Q: What are the target and the starting binder?

A: The target, a polyketide cyclase from Lentzea or possibly one domain of it, is: MDVTTLALTVELEVAAPADEVFDAVSDPTRVPAWSPECVHVEWTDGAAAAVPGARFSARNRAGEWEWEVMCEVVEVRKPRTFSWVVLGLHDPSLPSSTWRYELTDRPGGGTLITQTFRHGAGGSHLVTAMRTEPEHADALYEFRRGVLLHNITTTMRATATELGWLRE

The starting design, a 67-residue minibinder, is: SSLLEGFNLSDKTQKKIESIYSALPEENQKAIKKIIKSFKEKYKSGKLTEEEVVNKLLDMIRDALMD

Q: Where do they meet?

A: The binder's second and third helices lie against a helical stretch of the target that includes His136, Leu140, Phe143 and Val147. The binder's C-terminal end reaches the target's strand residues Trp65 and Trp67 and its Ser124 to Leu126 segment. All structures and outcomes here come from a prediction model, not from measurement, and real binding may differ.

Q: In the binder's third helix, Ile61 touches the target's Trp65 and Phe143, and Arg62 touches that same tryptophan. What does Ile61Leu + Arg62Tyr do?

A: By the model, this mutant is much less likely to bind. The binder shifts, and both new residues only graze the target around Arg144 and Val147. Losing the packing against the tryptophan may unseat the helix, though either replacement could be responsible.

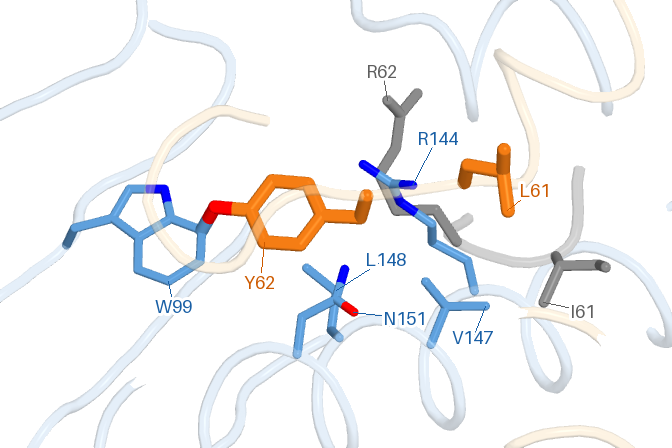
Ile61Leu + Arg62Tyr near target Arg144, Val147 and Asn151, with the old binder laid onto the new pose, old side chains gray, new ones orange and target residues blue. Here and below, any dashes link polar atoms that lie close in one sampled model; only those that persist from model to model count as bonds in the text.

Q: The binder's Lys56 forms a salt bridge with target Glu133, while its Ala64 rests on Phe143 and hydrogen-bonds through the backbone to Arg144. What about Lys56Arg + Ala64Val?

A: The model finds it more likely to bind, and it becomes the parent. Arg56 keeps the salt bridge. Val64 keeps alanine's contacts and adds packing against Leu140 and Arg144. Filling that largely nonpolar space is a plausible reason, although the two replacements are not separated.

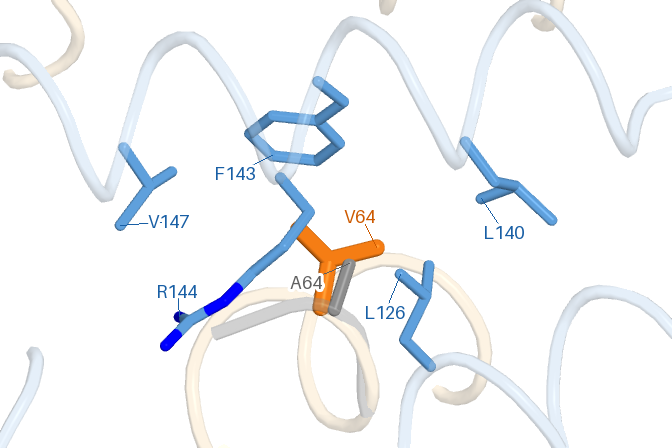
Ala64Val among target Leu140, Phe143 and Arg144.

Q: Ile35, in the binder's second helix, lies against target His136, Ala139 and Leu140. How does Ile35Ser fare?

A: Predicted binding becomes far less likely. Serine hydrogen-bonds to His136 but reaches neither Ala139 nor Leu140, and the binder's Ser38 loses hold of His136. In this parent, the new bond apparently cannot make up for the lost contacts.

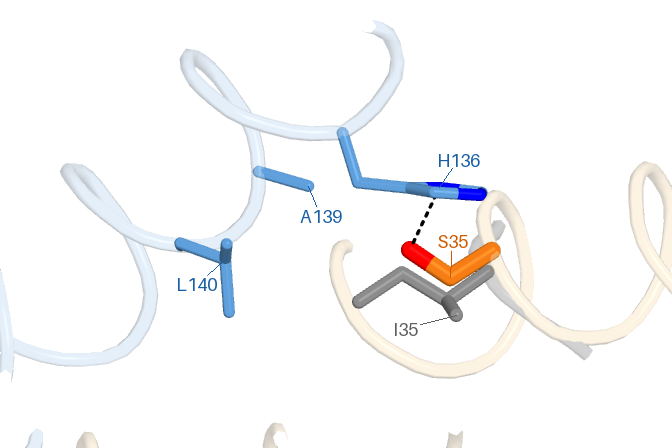
Ile35Ser beside target His136, Ala139 and Leu140.

Q: The binder's Met66 touches target Trp67 and His125, and its terminal Asp67 hydrogen-bonds to Ser124 and the backbone of His125 and Leu126. What follows from Met66Ile + Asp67Glu?

A: The mutant is much less likely to bind, and the model cannot place it reliably, so there are no contacts to interpret. A branched residue or a longer acid might disturb the fit of the tail.

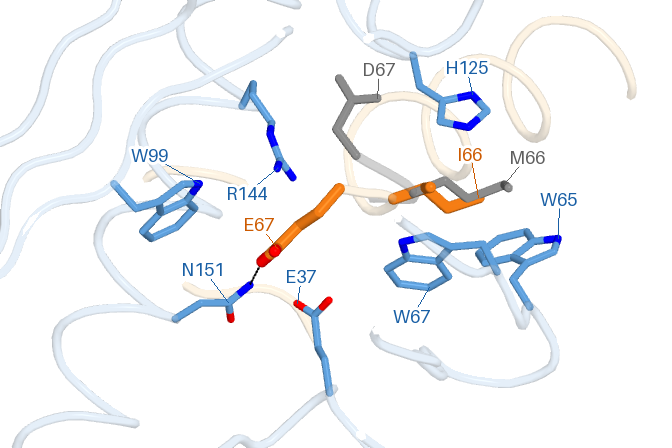
Met66Ile + Asp67Glu with target Trp65, Trp67, His125 and Arg144.

Q: The binder's Val64 sits among target Leu140, Phe143 and Arg144. What happens with Val64Ile?

A: The modelled chance of binding drops sharply. Isoleucine keeps the backbone bond but stops packing on Arg144, and the binder's Met60, Ile61 and Asp63 each lose a contact. The space seems to hold valine, while one more carbon displaces the neighbours.

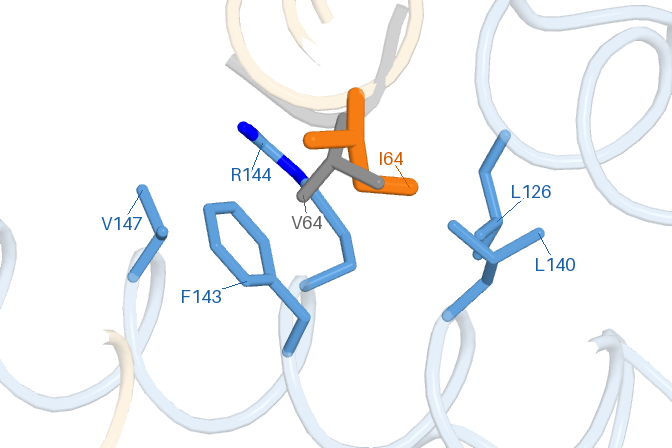
Val64Ile among target Leu140, Phe143 and Arg144.

Q: The binder's Pro25 touches target His150, Ile32 touches Phe143, and Asp63 touches His125 and Ala129. And Pro25Arg + Ile32Trp + Asp63Glu?

A: That one is less likely to bind, by the model. Arg25 and Glu63 gain hydrogen bonds to their respective histidines, but Trp32 scarcely meets Phe143, and the binder's Ile61 loses that ring too. Poorer packing around Phe143 may outweigh the new bonds.

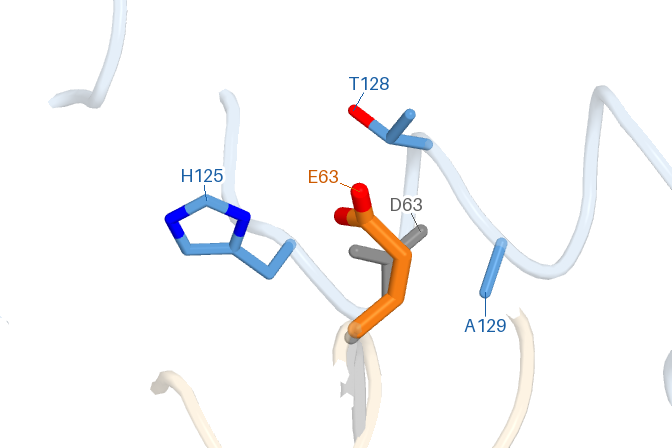
Asp63Glu beside target His125, Thr128 and Ala129.

Q: The binder's Leu65 contacts the target's Ala62, Trp65, Phe143 and Val147. What does Leu65Tyr change?

A: The predicted likelihood of binding stays about level, and the parent stands. Tyrosine keeps all those partners except the tryptophan, suggesting room for another large side chain.

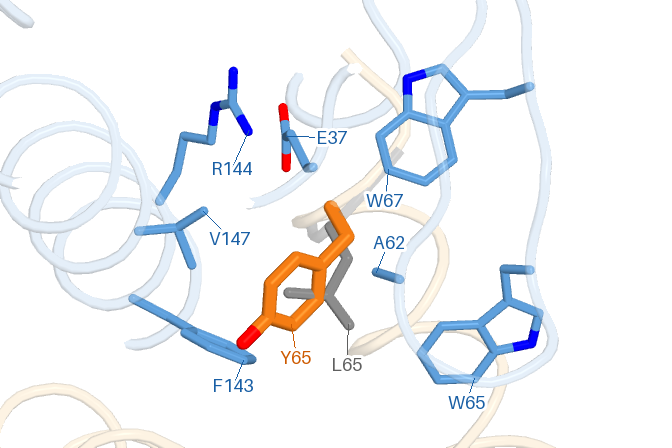
Leu65Tyr among target Ala62, Trp65, Phe143 and Val147.

Q: What about Asp63Leu, where the binder's aspartate lies against target His125 and Ala129?

A: The model rates it about as likely to bind as the parent, which is kept. Leucine touches the same two residues, so the negative charge appears dispensable.

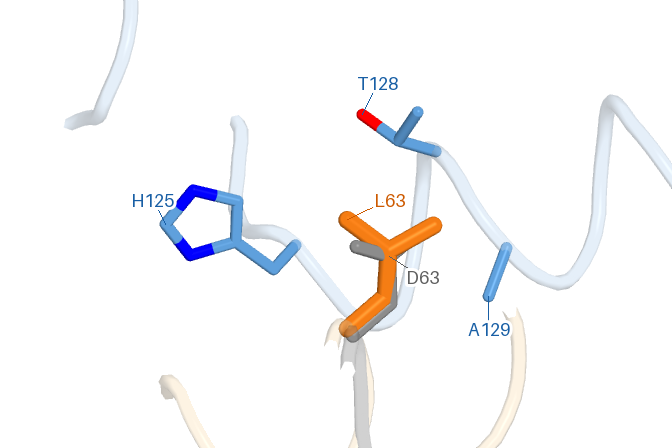
Asp63Leu beside target His125, Thr128 and Ala129.

Q: Ile35Gln + Met66Phe alters the binder's contacts with target His136, Ala139 and Leu140 at one site, and Trp67 and His125 at the other. What is the result?

A: Binding is far less likely by the model, which finds no dependable arrangement for the pair. Both mutants that replace Met66 end this way, hinting that its flexible chain matters, but each carries a second replacement.

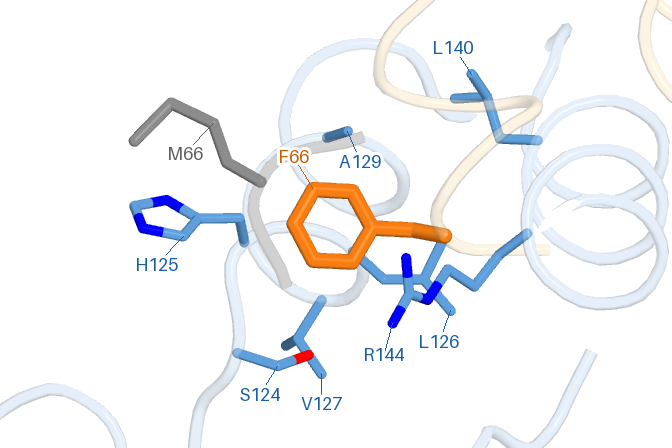
Met66Phe near target Ser124, His125 and Leu126, with the mutant laid onto the parent's pose.

Q: The binder's Leu24, in a loop, touches target Phe143, and its Phe39 touches His136. How does Leu24Pro + Phe39Asp do?

A: It comes out less likely to bind in the model. Pro24 makes no lasting contact. Asp39 hydrogen-bonds to His136 but sits near the target's negative Glu135, and the binder's Lys16 loses a salt bridge to target Glu64. Lost packing and charge repulsion could both contribute.

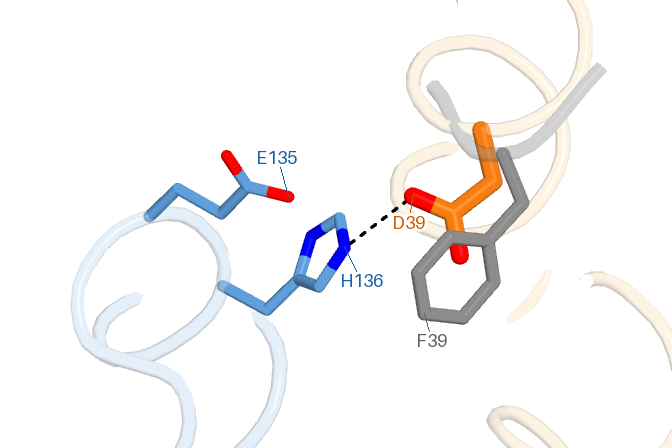
Phe39Asp beside target Glu135 and His136.

Q: With binder Leu24 on target Phe143 and binder Asp67 bonded to the Ser124 to Leu126 segment, what does Leu24Ile + Asp67Ile do?

A: The model makes binding much less likely. Ile24 still touches Phe143, but Ile67 leaves the segment for Arg144 and Leu148. Its side chain cannot hydrogen-bond, so losing the tail's polar attachment is the likelier cause.

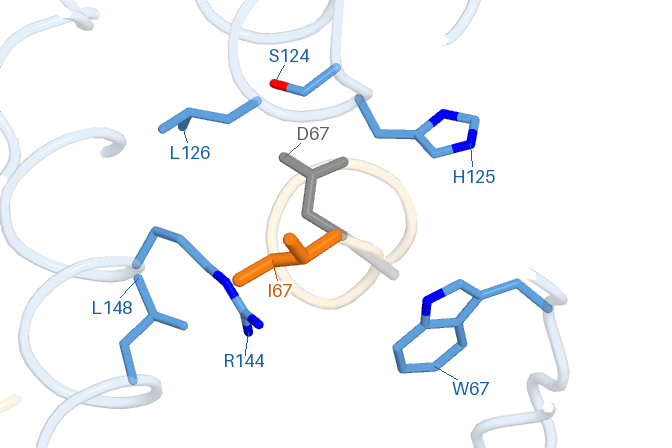
Asp67Ile with target Ser124, His125, Leu126, Arg144 and Leu148.

Q: Asn28, in the binder's second helix, lies against target Phe143, Gly146 and Val147. What about Asn28Ser?

A: This mutant is much more likely to bind, by the model, and becomes the parent. Serine hydrogen-bonds to the backbone at Phe143 and Val147, while the binder's Pro25 gains contact with Gly146 and its Ala31 with Ala139 and Glu142. The shorter side chain probably lets the helices settle closer together.

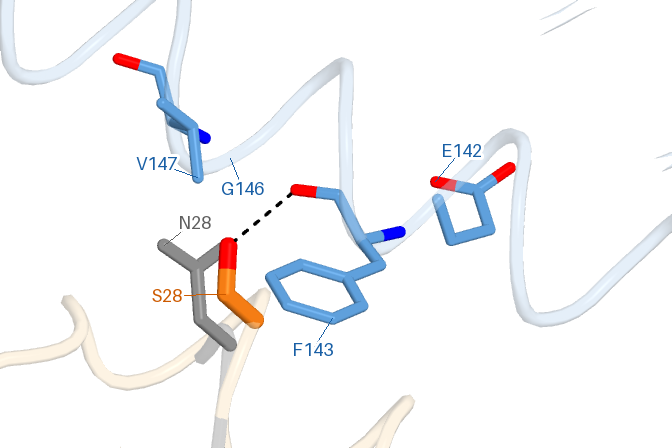
Asn28Ser against target Phe143, Gly146 and Val147.

Q: In the binder's first helix, Lys16 pairs with target Glu64 and Ile20 touches target Trp65. The binder's Asp67 holds the Ser124 to Leu126 segment and touches Arg144. What comes of Lys16Arg + Ile20Leu + Asp67Ser?

A: Predicted binding becomes more likely, and all three carry forward into a new parent. Arg16 adds packing to its salt bridge, and Leu20 spreads across the target's Gly63, Glu64 and Trp65. Ser67 makes fewer contacts but keeps the bond to the Leu126 backbone. Broader contact from the first helix may explain the gain, though no replacement is isolated.

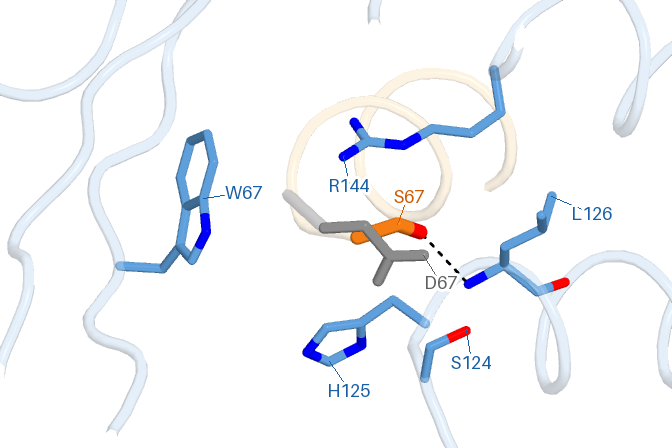
Asp67Ser beside target Ser124, His125, Leu126 and Arg144.

Q: The binder's Arg16 pairs with target Glu64, Lys34 has no stable partner, and Asp63 touches His125 and Ala129. And Arg16Gln + Lys34Pro + Asp63Phe?

A: By the model, it is less likely to bind. Gln16 loses the salt bridge, and the binder's Leu20 slips off target Gly63 and Glu64. Phe63 adds contact with Thr128. Pro34 stays clear of the target but may strain the second helix, so that and the lost ion pair are both candidates.

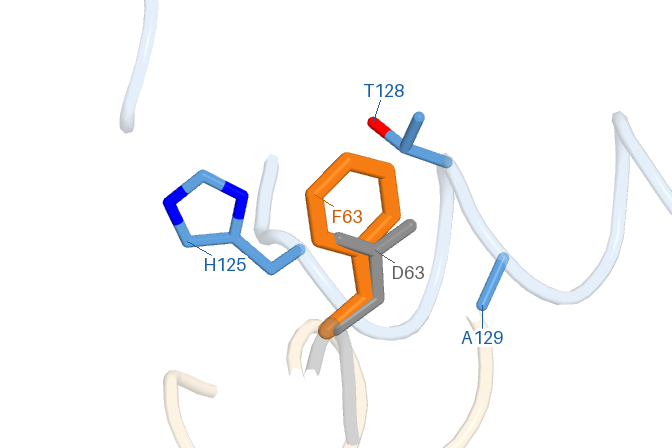
Asp63Phe beside target His125, Thr128 and Ala129.

Q: Binder Ile35 still lies on target His136, Ala139 and Leu140. What does Ile35Ser do in this parent?

A: The modelled likelihood of binding is essentially unchanged, and isoleucine stays. Serine again trades Ala139 and Leu140 for a hydrogen bond to His136, so its own contacts do not explain the milder result. Perhaps the replacements adopted since hold the binder well enough to absorb the loss.

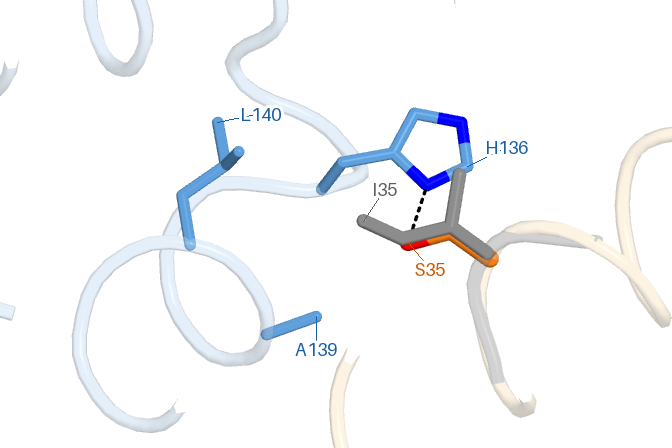
Ile35Ser with target His136, Ala139 and Leu140.

Q: The binder's Phe39 touches target His136, and its Arg56 pairs with Glu133. How about Phe39Leu + Arg56Lys?

A: It is about equally likely to bind, by the model, so the parent remains. Leucine still covers His136 and lysine keeps the salt bridge. Both appear to be adequate substitutes, which also points toward Val64 as the source of the earlier gain.

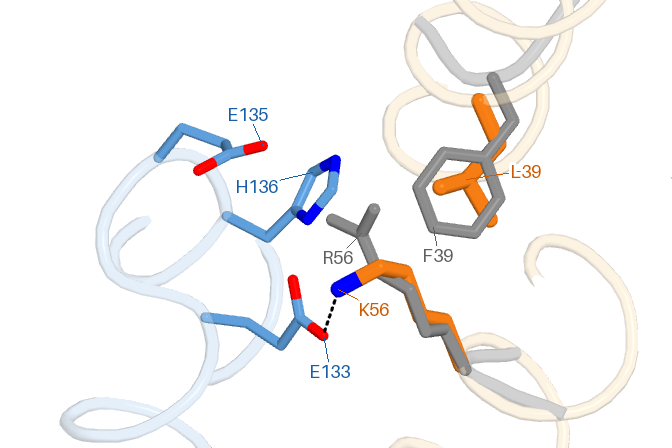
Phe39Leu + Arg56Lys near target Glu133, Glu135 and His136.

Q: Binder Lys42 forms a salt bridge with target Glu135, and binder Asp63 touches His125 and Ala129. What does Lys42Glu + Asp63Asn give?

A: The model sees no real change in the chance of binding, and neither is adopted. Glu42 puts like charges together, while Asn63 adds a hydrogen bond to His125. The effects may cancel, or both may be minor.

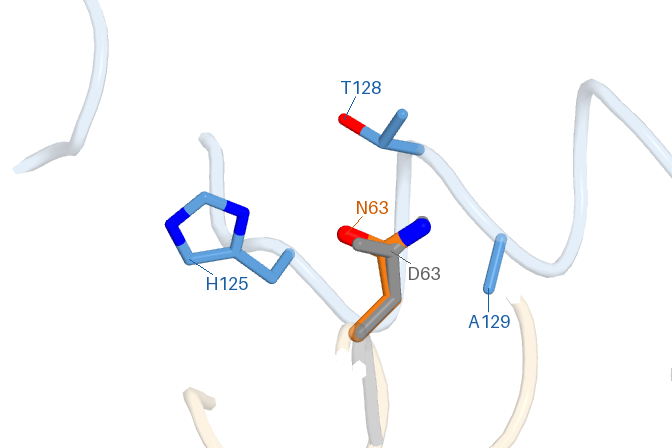
Asp63Asn beside target His125, Thr128 and Ala129.

Q: The binder's Leu65 rests on the target's Ala62, Trp65 and Val147. What happens with Leu65Pro?

A: Binding is much less likely in the prediction. The binder adopts a different orientation, with proline against target Val69 and Trp99. Proline lacks the backbone NH that a helix needs, so it probably distorts the end of the third helix as well as removing a large side chain.

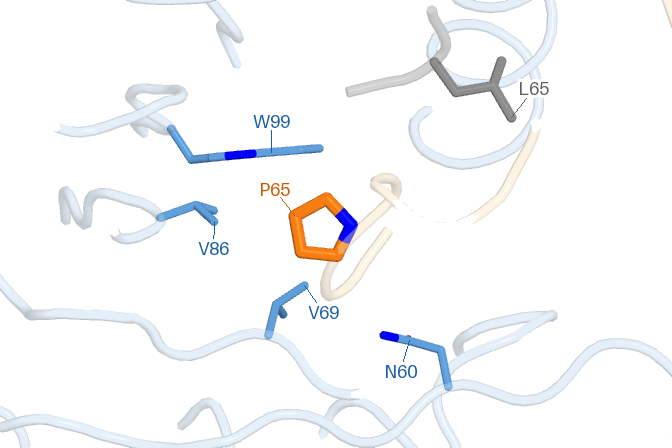
Leu65Pro near target Val69 and Trp99, with the old binder laid onto the new pose.

Q: Which design is best overall?

A: The one carrying Lys16Arg + Ile20Leu + Asn28Ser + Lys56Arg + Ala64Val + Asp67Ser. By the model, it is much more likely to bind than the starting design, and its interface is predicted with confidence.

Its sequence is: SSLLEGFNLSDKTQKRIESLYSALPEESQKAIKKIIKSFKEKYKSGKLTEEEVVNRLLDMIRDVLMS

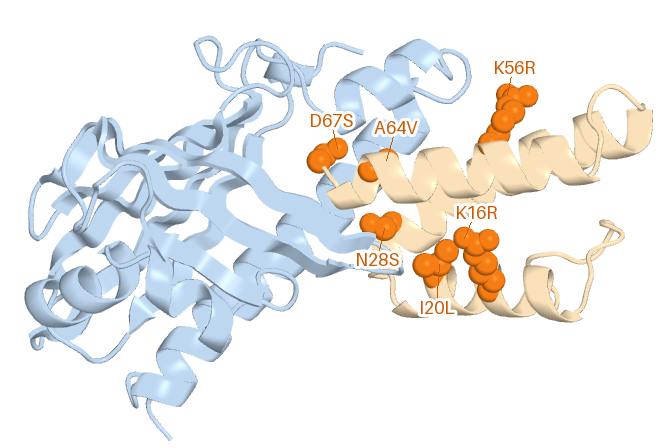
The whole final complex, with the target pale blue, the binder pale orange and side chains that differ from the start as orange spheres.

Q: What does this target want from a binder?

A: The predictions favor close nonpolar packing around the target's Phe143 and Trp65, supplied by binder Leu20, Leu24, Ile32, Ile61, Val64 and Leu65. Size matters most clearly at two binder positions: a small serine at 28 that bonds to the target backbone, and valine rather than isoleucine at 64.

They also favor a positive residue at binder position 16 facing target Glu64, methionine at 66, and a short polar residue at 67 that reaches the Leu126 backbone, although that evidence comes from combined replacements. Binder position 63 accepts leucine or asparagine, 65 accepts tyrosine, 39 accepts leucine, and 56 takes either lysine or arginine. Isoleucine is the safer choice at 35, since serine is tolerated in only one of two parents.

The predictions argue against proline in the binder's helices, extra bulk beside Phe143 at 32 or 64, a nonpolar last residue, and new hydrogen bonds bought at the cost of central packing.